# Substitutions in a minibinder against a DUF982 domain-containing protein

The target is a DUF982 domain-containing protein.

Target sequence: MMKRDPFDPKDLILESYRIEGITEGECRSIFLDWALSLPDSEDTQGAVAKLLGLYAAENPDHPMTKVLSEAQQAAARPKRRGGWRSRPRDLQ

Starting binder: SRAEIARELAELSRRLARELGTSVGTVERRVREFAGREARRLGASWADSFYFLAGMLFHILDQ

Structure prediction before any mutation:
């Protein structure tokens, strides 16, 4: 029967691909809820890669695919968050 | 610094709570727990894990 993926609890990402006319803003909200819902057994970066592997090829233009791709890029190249835009060059 | 982390955590939590339609306190607890789990998994400091998570989530929120 349908297997529950531990990297997609509550089928949040799956459901985003099933919603007709879903917006990018709605996909961002679903992604944020998903990220905060991941179990301890899953790392976020790995889970994003798995979700892209499941959905990107068949849904290349879907707004959730865009959100997942941007999260993958951010996770692969972390930047200092708290001081970058508000600090002089001695912090950069 | 601890003050910078607290400010970033509060801002992140307010934006996530608005986006997700839930309380700021609930989101803050989930973010703290998530950063702690990632720190333990990776052998990193909690602060480093928080900045990594916050960077990703703010990036998504700013889109």
């Amino acid at each position: 029967m349908m297997k529950r993926d531990p990297f997609d609890p509550k089928d949040l990402i799956l459901e985003s691909y099933r919603i007709e006319g879903i917006t990018e803003g709605e996909c961002r909200s679903i992604f944020l809820d998903w990220a905060l819902s991941l179990p301890d057994s899953e790392d976020t970066q790995g889970a994003v890669a798995k979700l892209l592997g499941l959905y990107a090829a068949e849904n290349p233009d879907h707004p959730m695919t865009k959100v997942l791709s941007e999260a993958q890029q951010a996770a692969a190249r972390p930047k200092r968050r708290g001081g970058w835009r508000s600090r002089p060059r001695d912090l950069q | 610094s601890r003050a910078e982390i607290a400010r970033e955590l509060a801002e992140l939590s307010r934006r996530l709570a608005r986006e997700l339609g839930t309380s700021v306190g609930t989101v803050e607890r989930r973010v703290r727990e998530f950063a702690g789990r990632e720190a333990r998994r990776l052998g990193a400091s909690w602060a480093d894990s928080f900045y990594f998570l916050a960077g990703m989530l703010f990036h998504i929120l700013d889109q």

Every structure and binding outcome described here is computed rather than measured.

## 1. E8I

Does E8I, in the binder's first helix, reduce affinity for the target? No, predicted affinity seems steady. An acid gives way to a branched hydrophobic side chain, but neither version settles into a reliable position on the target, so there are no contacts to compare. The starting sequence remains the working design.

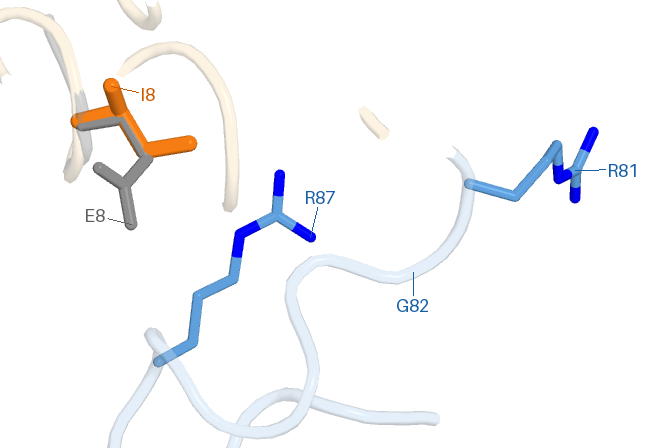
E8I with target R81, G82 and R87, showing the old side chain in gray, the new one in orange and target residues in blue. Each close-up shows one of several predicted models, with close polar atoms joined by dashes; a bond that most other predictions lack is treated as absent in the text.

## 2. L57K

Is L57K, in helix 3, a gain, a loss or a wash? A predicted loss, so leucine stays. Neither version docks convincingly, leaving only an inference from chemistry: lysine may bring a charge to a position that needs a nonpolar surface.

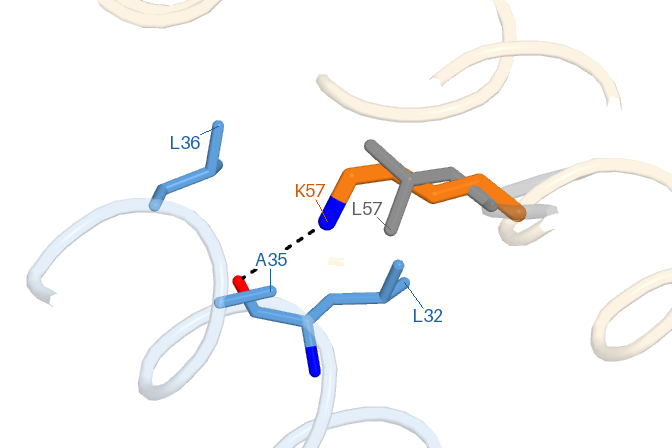
L57K with target L32, A35 and L36.

## 3. E19Y/L20A

Does the E19Y/L20A variant enhance binding? No, it is predicted to reduce binding, and it is dropped. Helix 1 exchanges an acid for an aromatic ring and loses most of the neighboring leucine side chain. Without a trustworthy complex or separate variants, we cannot say which substitution is responsible.

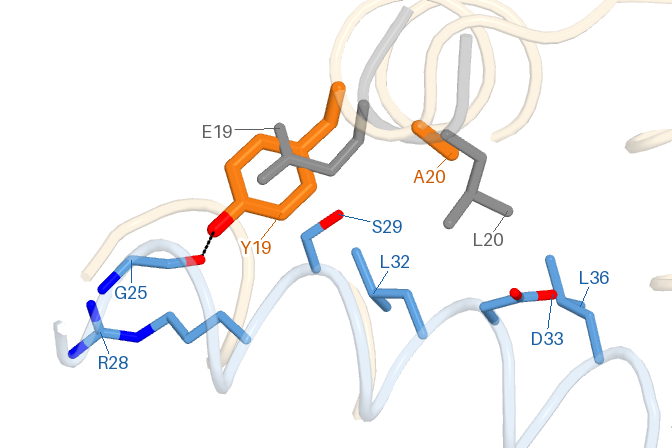
E19Y/L20A with target residues including R28, S29, L32 and D33.

## 4. E8I/R41A

Does E8I/R41A raise, lower or preserve binding? It raises predicted binding, and the binder now takes a well-defined position on the target. I8, in helix 1, makes no consistent contact, while A41, in helix 2, grazes target D40 and D43.

Since E8I alone changes little, R41A appears to make the difference, possibly with help from I8. Arginine might seem the natural partner for those acids, but its bulk may obstruct a close approach. Both substitutions enter the working design.

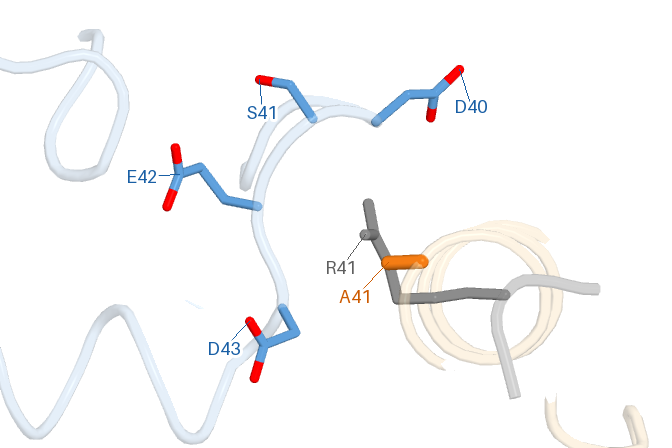
R41A with target D40, S41, E42 and D43.

## 5. I8N/E19L

Is I8N/E19L, in helix 1, likely to gain or lose affinity? It is predicted to lose affinity, and its placement becomes uncertain. Binder E19 forms a salt bridge with target R28 and a hydrogen bond to S29, which a leucine side chain cannot do. Binder I8 has no regular partner, but asparagine is less suited to a helix. Either substitution could contribute, and neither is kept.

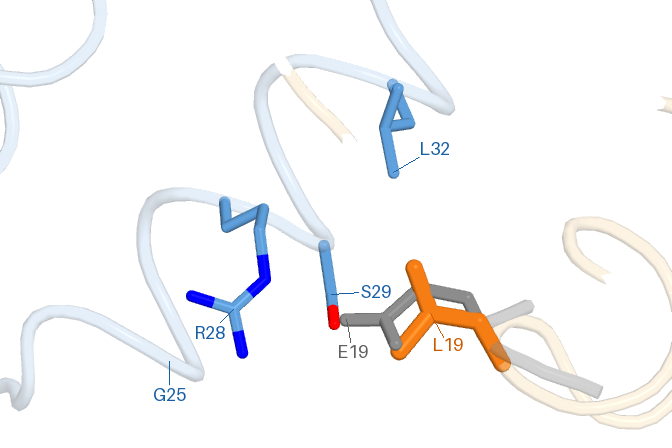
E19L laid onto the earlier design's pose, with target G25, R28, S29 and L32.

## 6. F58P/L61F

Does F58P/L61F, in helix 3, reduce affinity? Yes, predicted affinity falls sharply, and no dependable complex remains. In the working design, F58 only brushes target W84, while L61 rests against target L32. Proline may disrupt the helix, and phenylalanine at 61 may crowd L32, but the effects cannot be separated. Both are discarded.

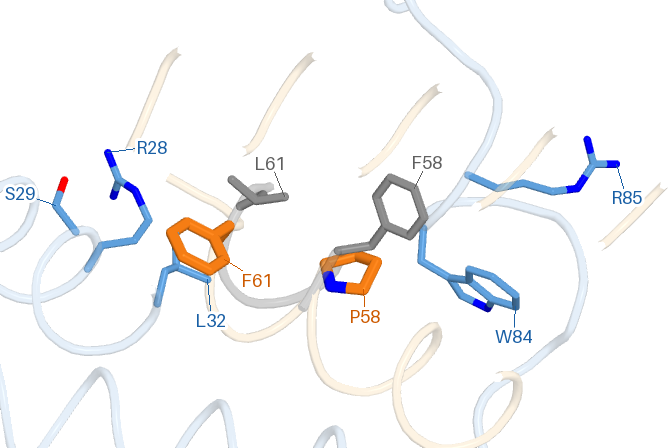
F58P/L61F laid onto the earlier design's pose, with target R28, S29, L32, W84 and R85.

## 7. R30M

What about R30M, in helix 2: gain, loss or wash? A large predicted loss, with the binder no longer reliably placed. Binder R30 forms a salt bridge with target D33, lies against L36 and hydrogen-bonds to S37. Methionine can imitate arginine's nonpolar stem but lacks its charged, hydrogen-bonding tip, which suggests that the polar contacts anchor this region. R30 stays.

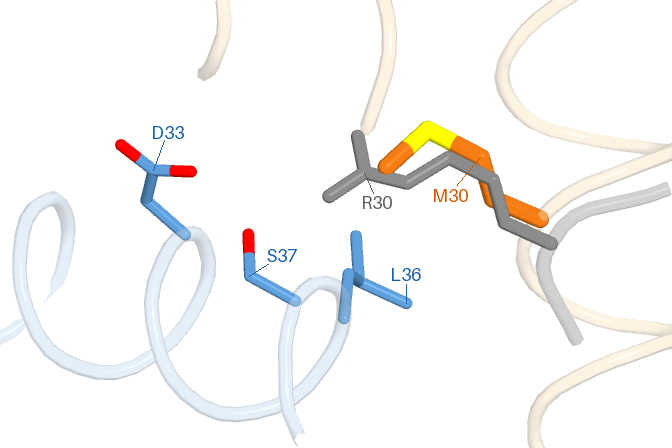
R30M with target D33, L36 and S37.

## 8. D62N

Does D62N, at the end of helix 3, enhance binding? No, modelled binding weakens, so D62 is retained. Neither residue consistently reaches the target, but neighboring binder Q63 loses its contact with target E70. The effect may therefore be indirect, through the way the binder's tail sits.

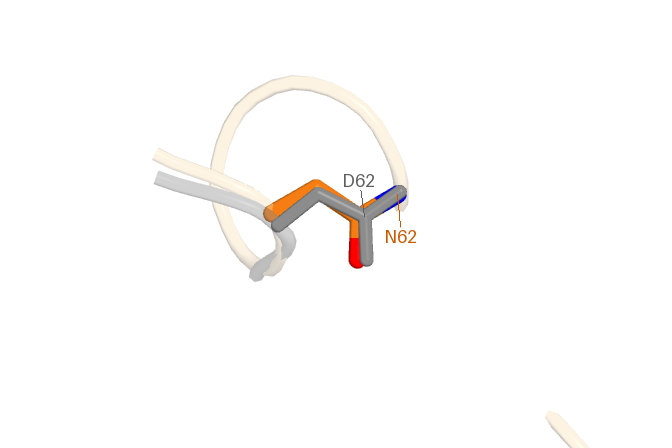
D62N with the old binder laid onto the new pose and no target residue near enough to draw.

## 9. D48N

Does D48N, earlier in helix 3, raise, lower or preserve binding? It preserves predicted binding. Neither the acid nor the amide has a lasting target contact, so the charge here seems to matter little. The working design keeps D48.

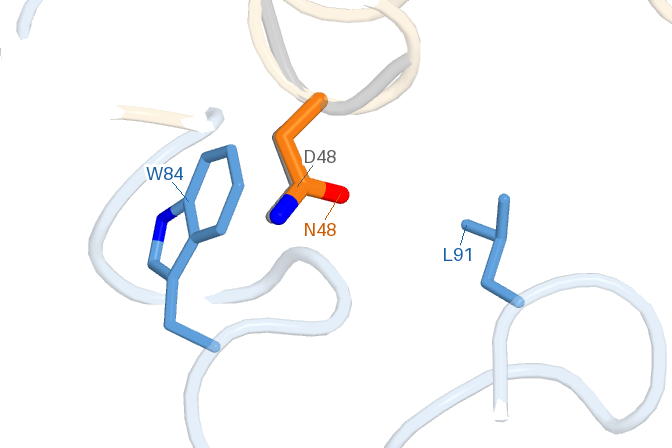
D48N with target W84 and L91, the old binder laid onto the new pose.

## 10. F34A

Is F34A, in helix 2, likely to gain or lose affinity? It is predicted to gain a great deal. Binder F34 lies against target A35, L36 and T44, whereas alanine reaches only L36. Meanwhile, helix 3 makes new contacts: binder F52 meets target T44, and binder L57 meets target L32.

The ring probably acts as a wedge that holds helix 3 away, so a side chain can touch the target extensively and still hinder the overall fit. F34A joins the working design.

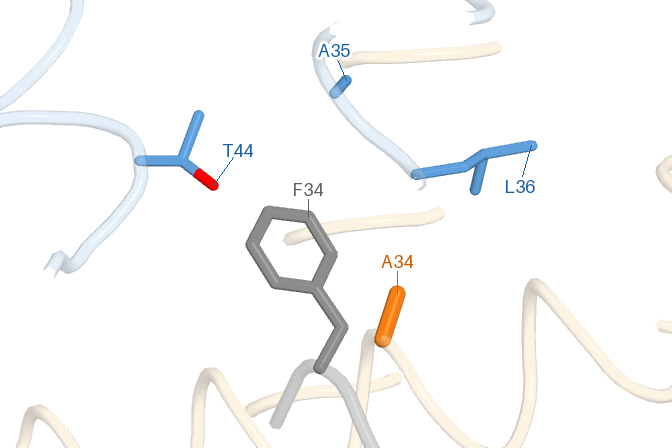
F34A with target A35, L36 and T44.

## 11. E4F/R7Y

Does E4F/R7Y, in helix 1, reduce affinity? No, computed affinity is about the same. Binder E4 skims target R89 and Q92, and binder R7 has no stable partner. Afterward, F4 leans on target W84 and Y7 grazes target L91. These contacts near the target's C-terminus apparently add little, and the pair is not adopted.

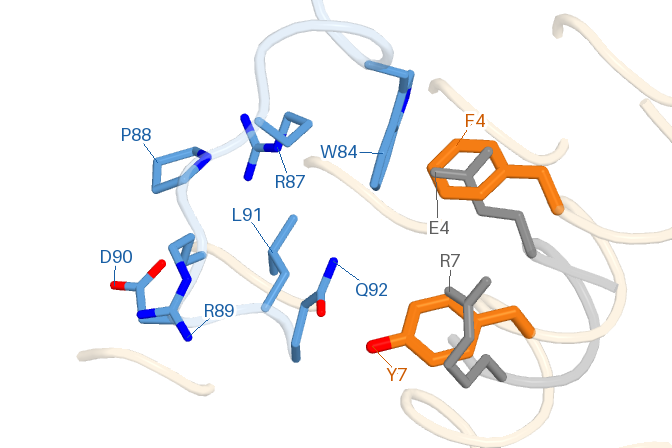
E4F/R7Y with target residues including W84, R89, L91 and Q92.

## 12. V27A

Gain, loss or wash for V27A, in helix 2? A predicted wash. Neither valine nor alanine maintains contact with the target, which plausibly explains why trimming the side chain has so little effect. V27 remains.

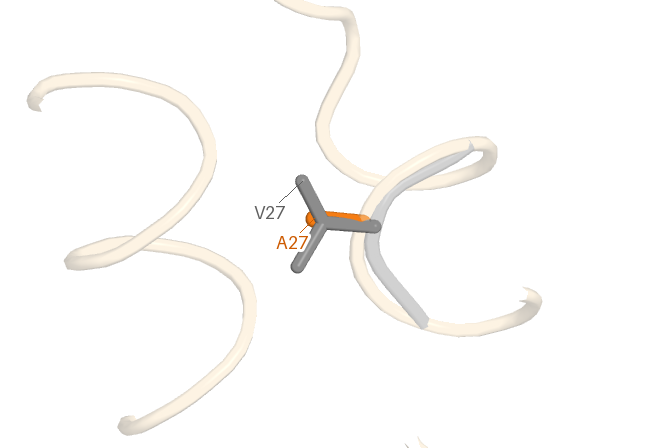
V27A with the old binder laid onto the new pose and no target residue within drawing range.

## 13. Y51R

Does Y51R, in helix 3, enhance binding? No, predicted binding is essentially unaltered. Tyrosine has no persistent target contact, and arginine only just reaches target W84. The binder shifts and its F52 leaves target T44, with no evident net benefit. Y51 stays.

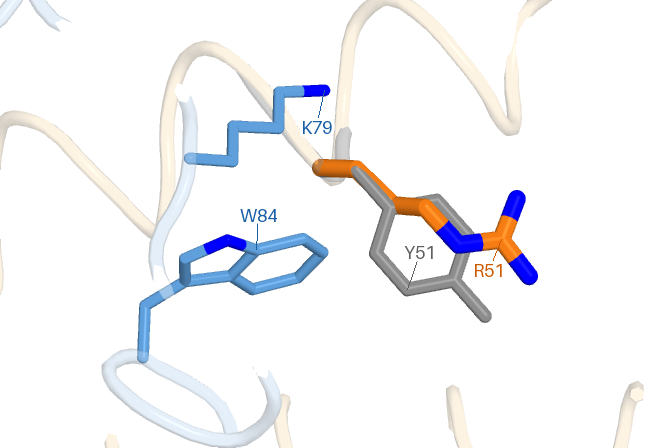
Y51R with target K79 and W84, the old binder laid onto the new pose.

## 14. E38Q

Does E38Q, in helix 2, raise, lower or preserve binding? It is predicted to preserve it. Binder E38 hydrogen-bonds to the backbone and side chain of target T44, but sits near the like charge of target D43. Glutamine removes that repulsion and keeps the bonds, though it packs less against T44. The hydrogen bonds may matter more than the charge. E38 is retained.

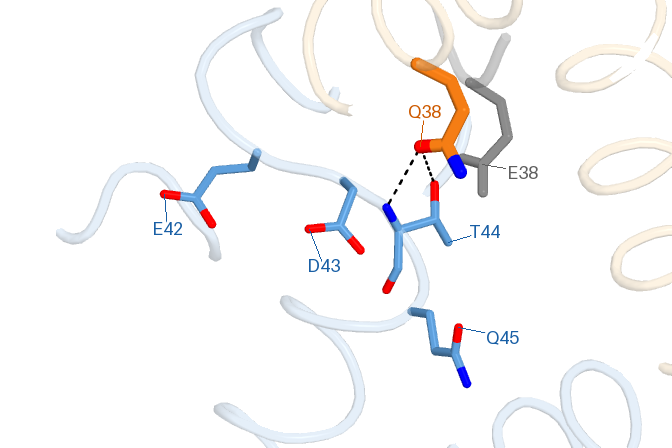
E38Q with target E42, D43, T44 and Q45.

## 15. E19A/A41H

Is E19A/A41H likely to gain or lose affinity? Likely neither, as predicted affinity holds. In helix 1, alanine gives up E19's hydrogen bond to target S29 and only brushes S29 and L32. In helix 2, where A41 contacts just target D43, histidine extends along S41, E42 and D43, hydrogen-bonding to D43 and the D40 backbone.

The binder also moves: I60 gains a backbone hydrogen bond with target R28, while L57 parts from target L32. Gains and losses may cancel, and the working design is unchanged.

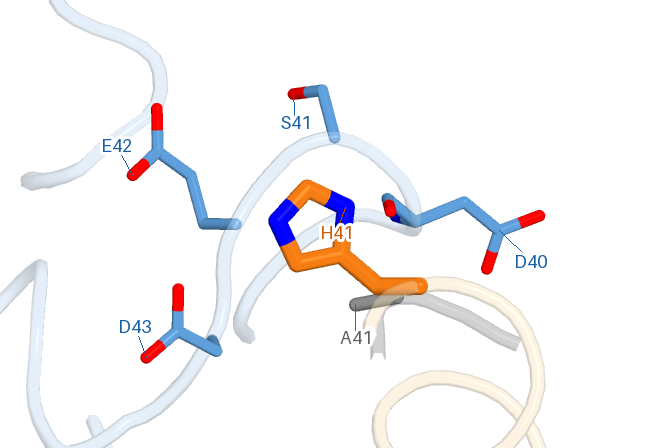
A41H with target D40, S41, E42 and D43.

## 16. L42V

Does L42V, in helix 2, reduce affinity? No, predicted affinity increases. Both leucine and valine sit against target D43, so the contacts do not explain the gain, though the shorter side chain may fit more easily beside that loop. L42V is carried forward.

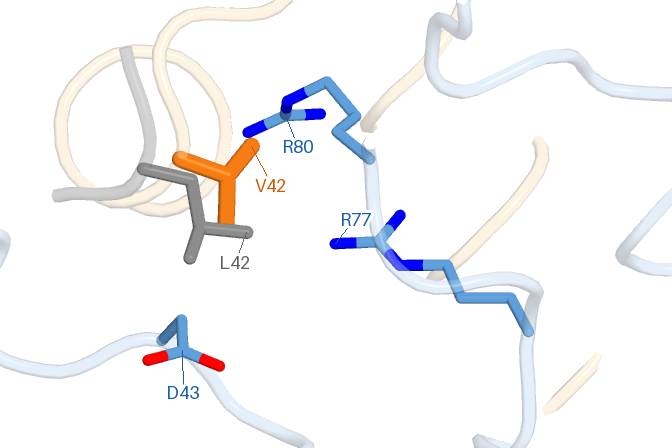
L42V with target D43, R77 and R80.

## 17. F52L/I60W

Is F52L/I60W, in helix 3, a gain, a loss or a wash? A large predicted loss, leaving no credible docking arrangement. Binder F52 contacts target T44 and A75, while binder I60 nestles among target R28, F31, L32, V67, E70 and A71. Tryptophan may overfill that pocket, and leucine may lack F52's reach. Neither can be blamed alone, and both are set aside.

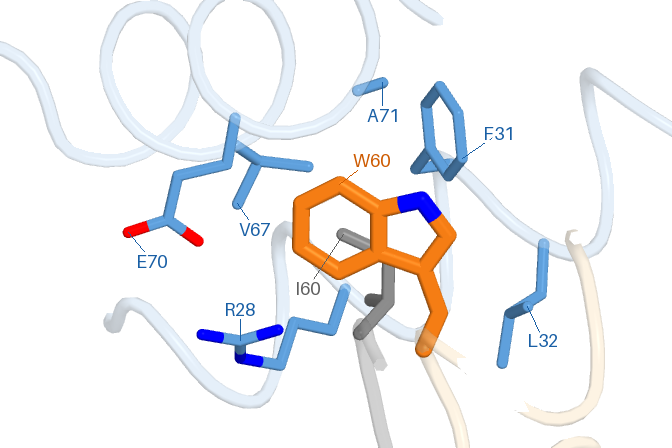
I60W with target R28, F31, L32, V67, E70 and A71.

## What this target wants from a binder

The best design overall carries E8I/F34A/R41A/L42V and is predicted to bind far better than the start.

Its sequence: SRAEIARILAELSRRLARELGTSVGTVERRVREAAGREARAVGASWADSFYFLAGMLFHILDQ

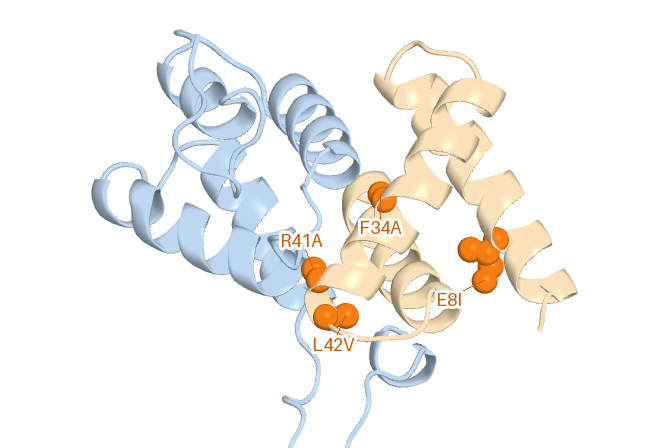
The final complex, with the target in pale blue, the binder in pale orange and side chains that differ from the start as orange spheres.

The predictions favor a hydrophobic center: binder L16, L57 and L61 gather around target L32, I60 fills the pocket between target helices, and F52 and M56 extend the contact toward target T44, A74 and A75.

Polar contacts surround it. The best supported is arginine at binder position 30, facing target D33 and S37. Position 38 accepts glutamate or glutamine as a hydrogen-bonding partner for target T44. Binder R37 and R40 engage the loop around target D40, and binder H59 bonds to target E70, although no variant tests these positions.

The predictions also favor limited bulk along helix 2, above all alanine at 34, along with valine at 42. Alanine appears preferable to arginine at 41, although histidine is tolerated there alongside E19A.

They disfavor lysine at 57, methionine at 30 and asparagine at 62. Paired substitutions also counsel caution over proline in helix 3 and larger aromatics at 60 or 61, while aromatics at 4 and 7 bring no predicted benefit.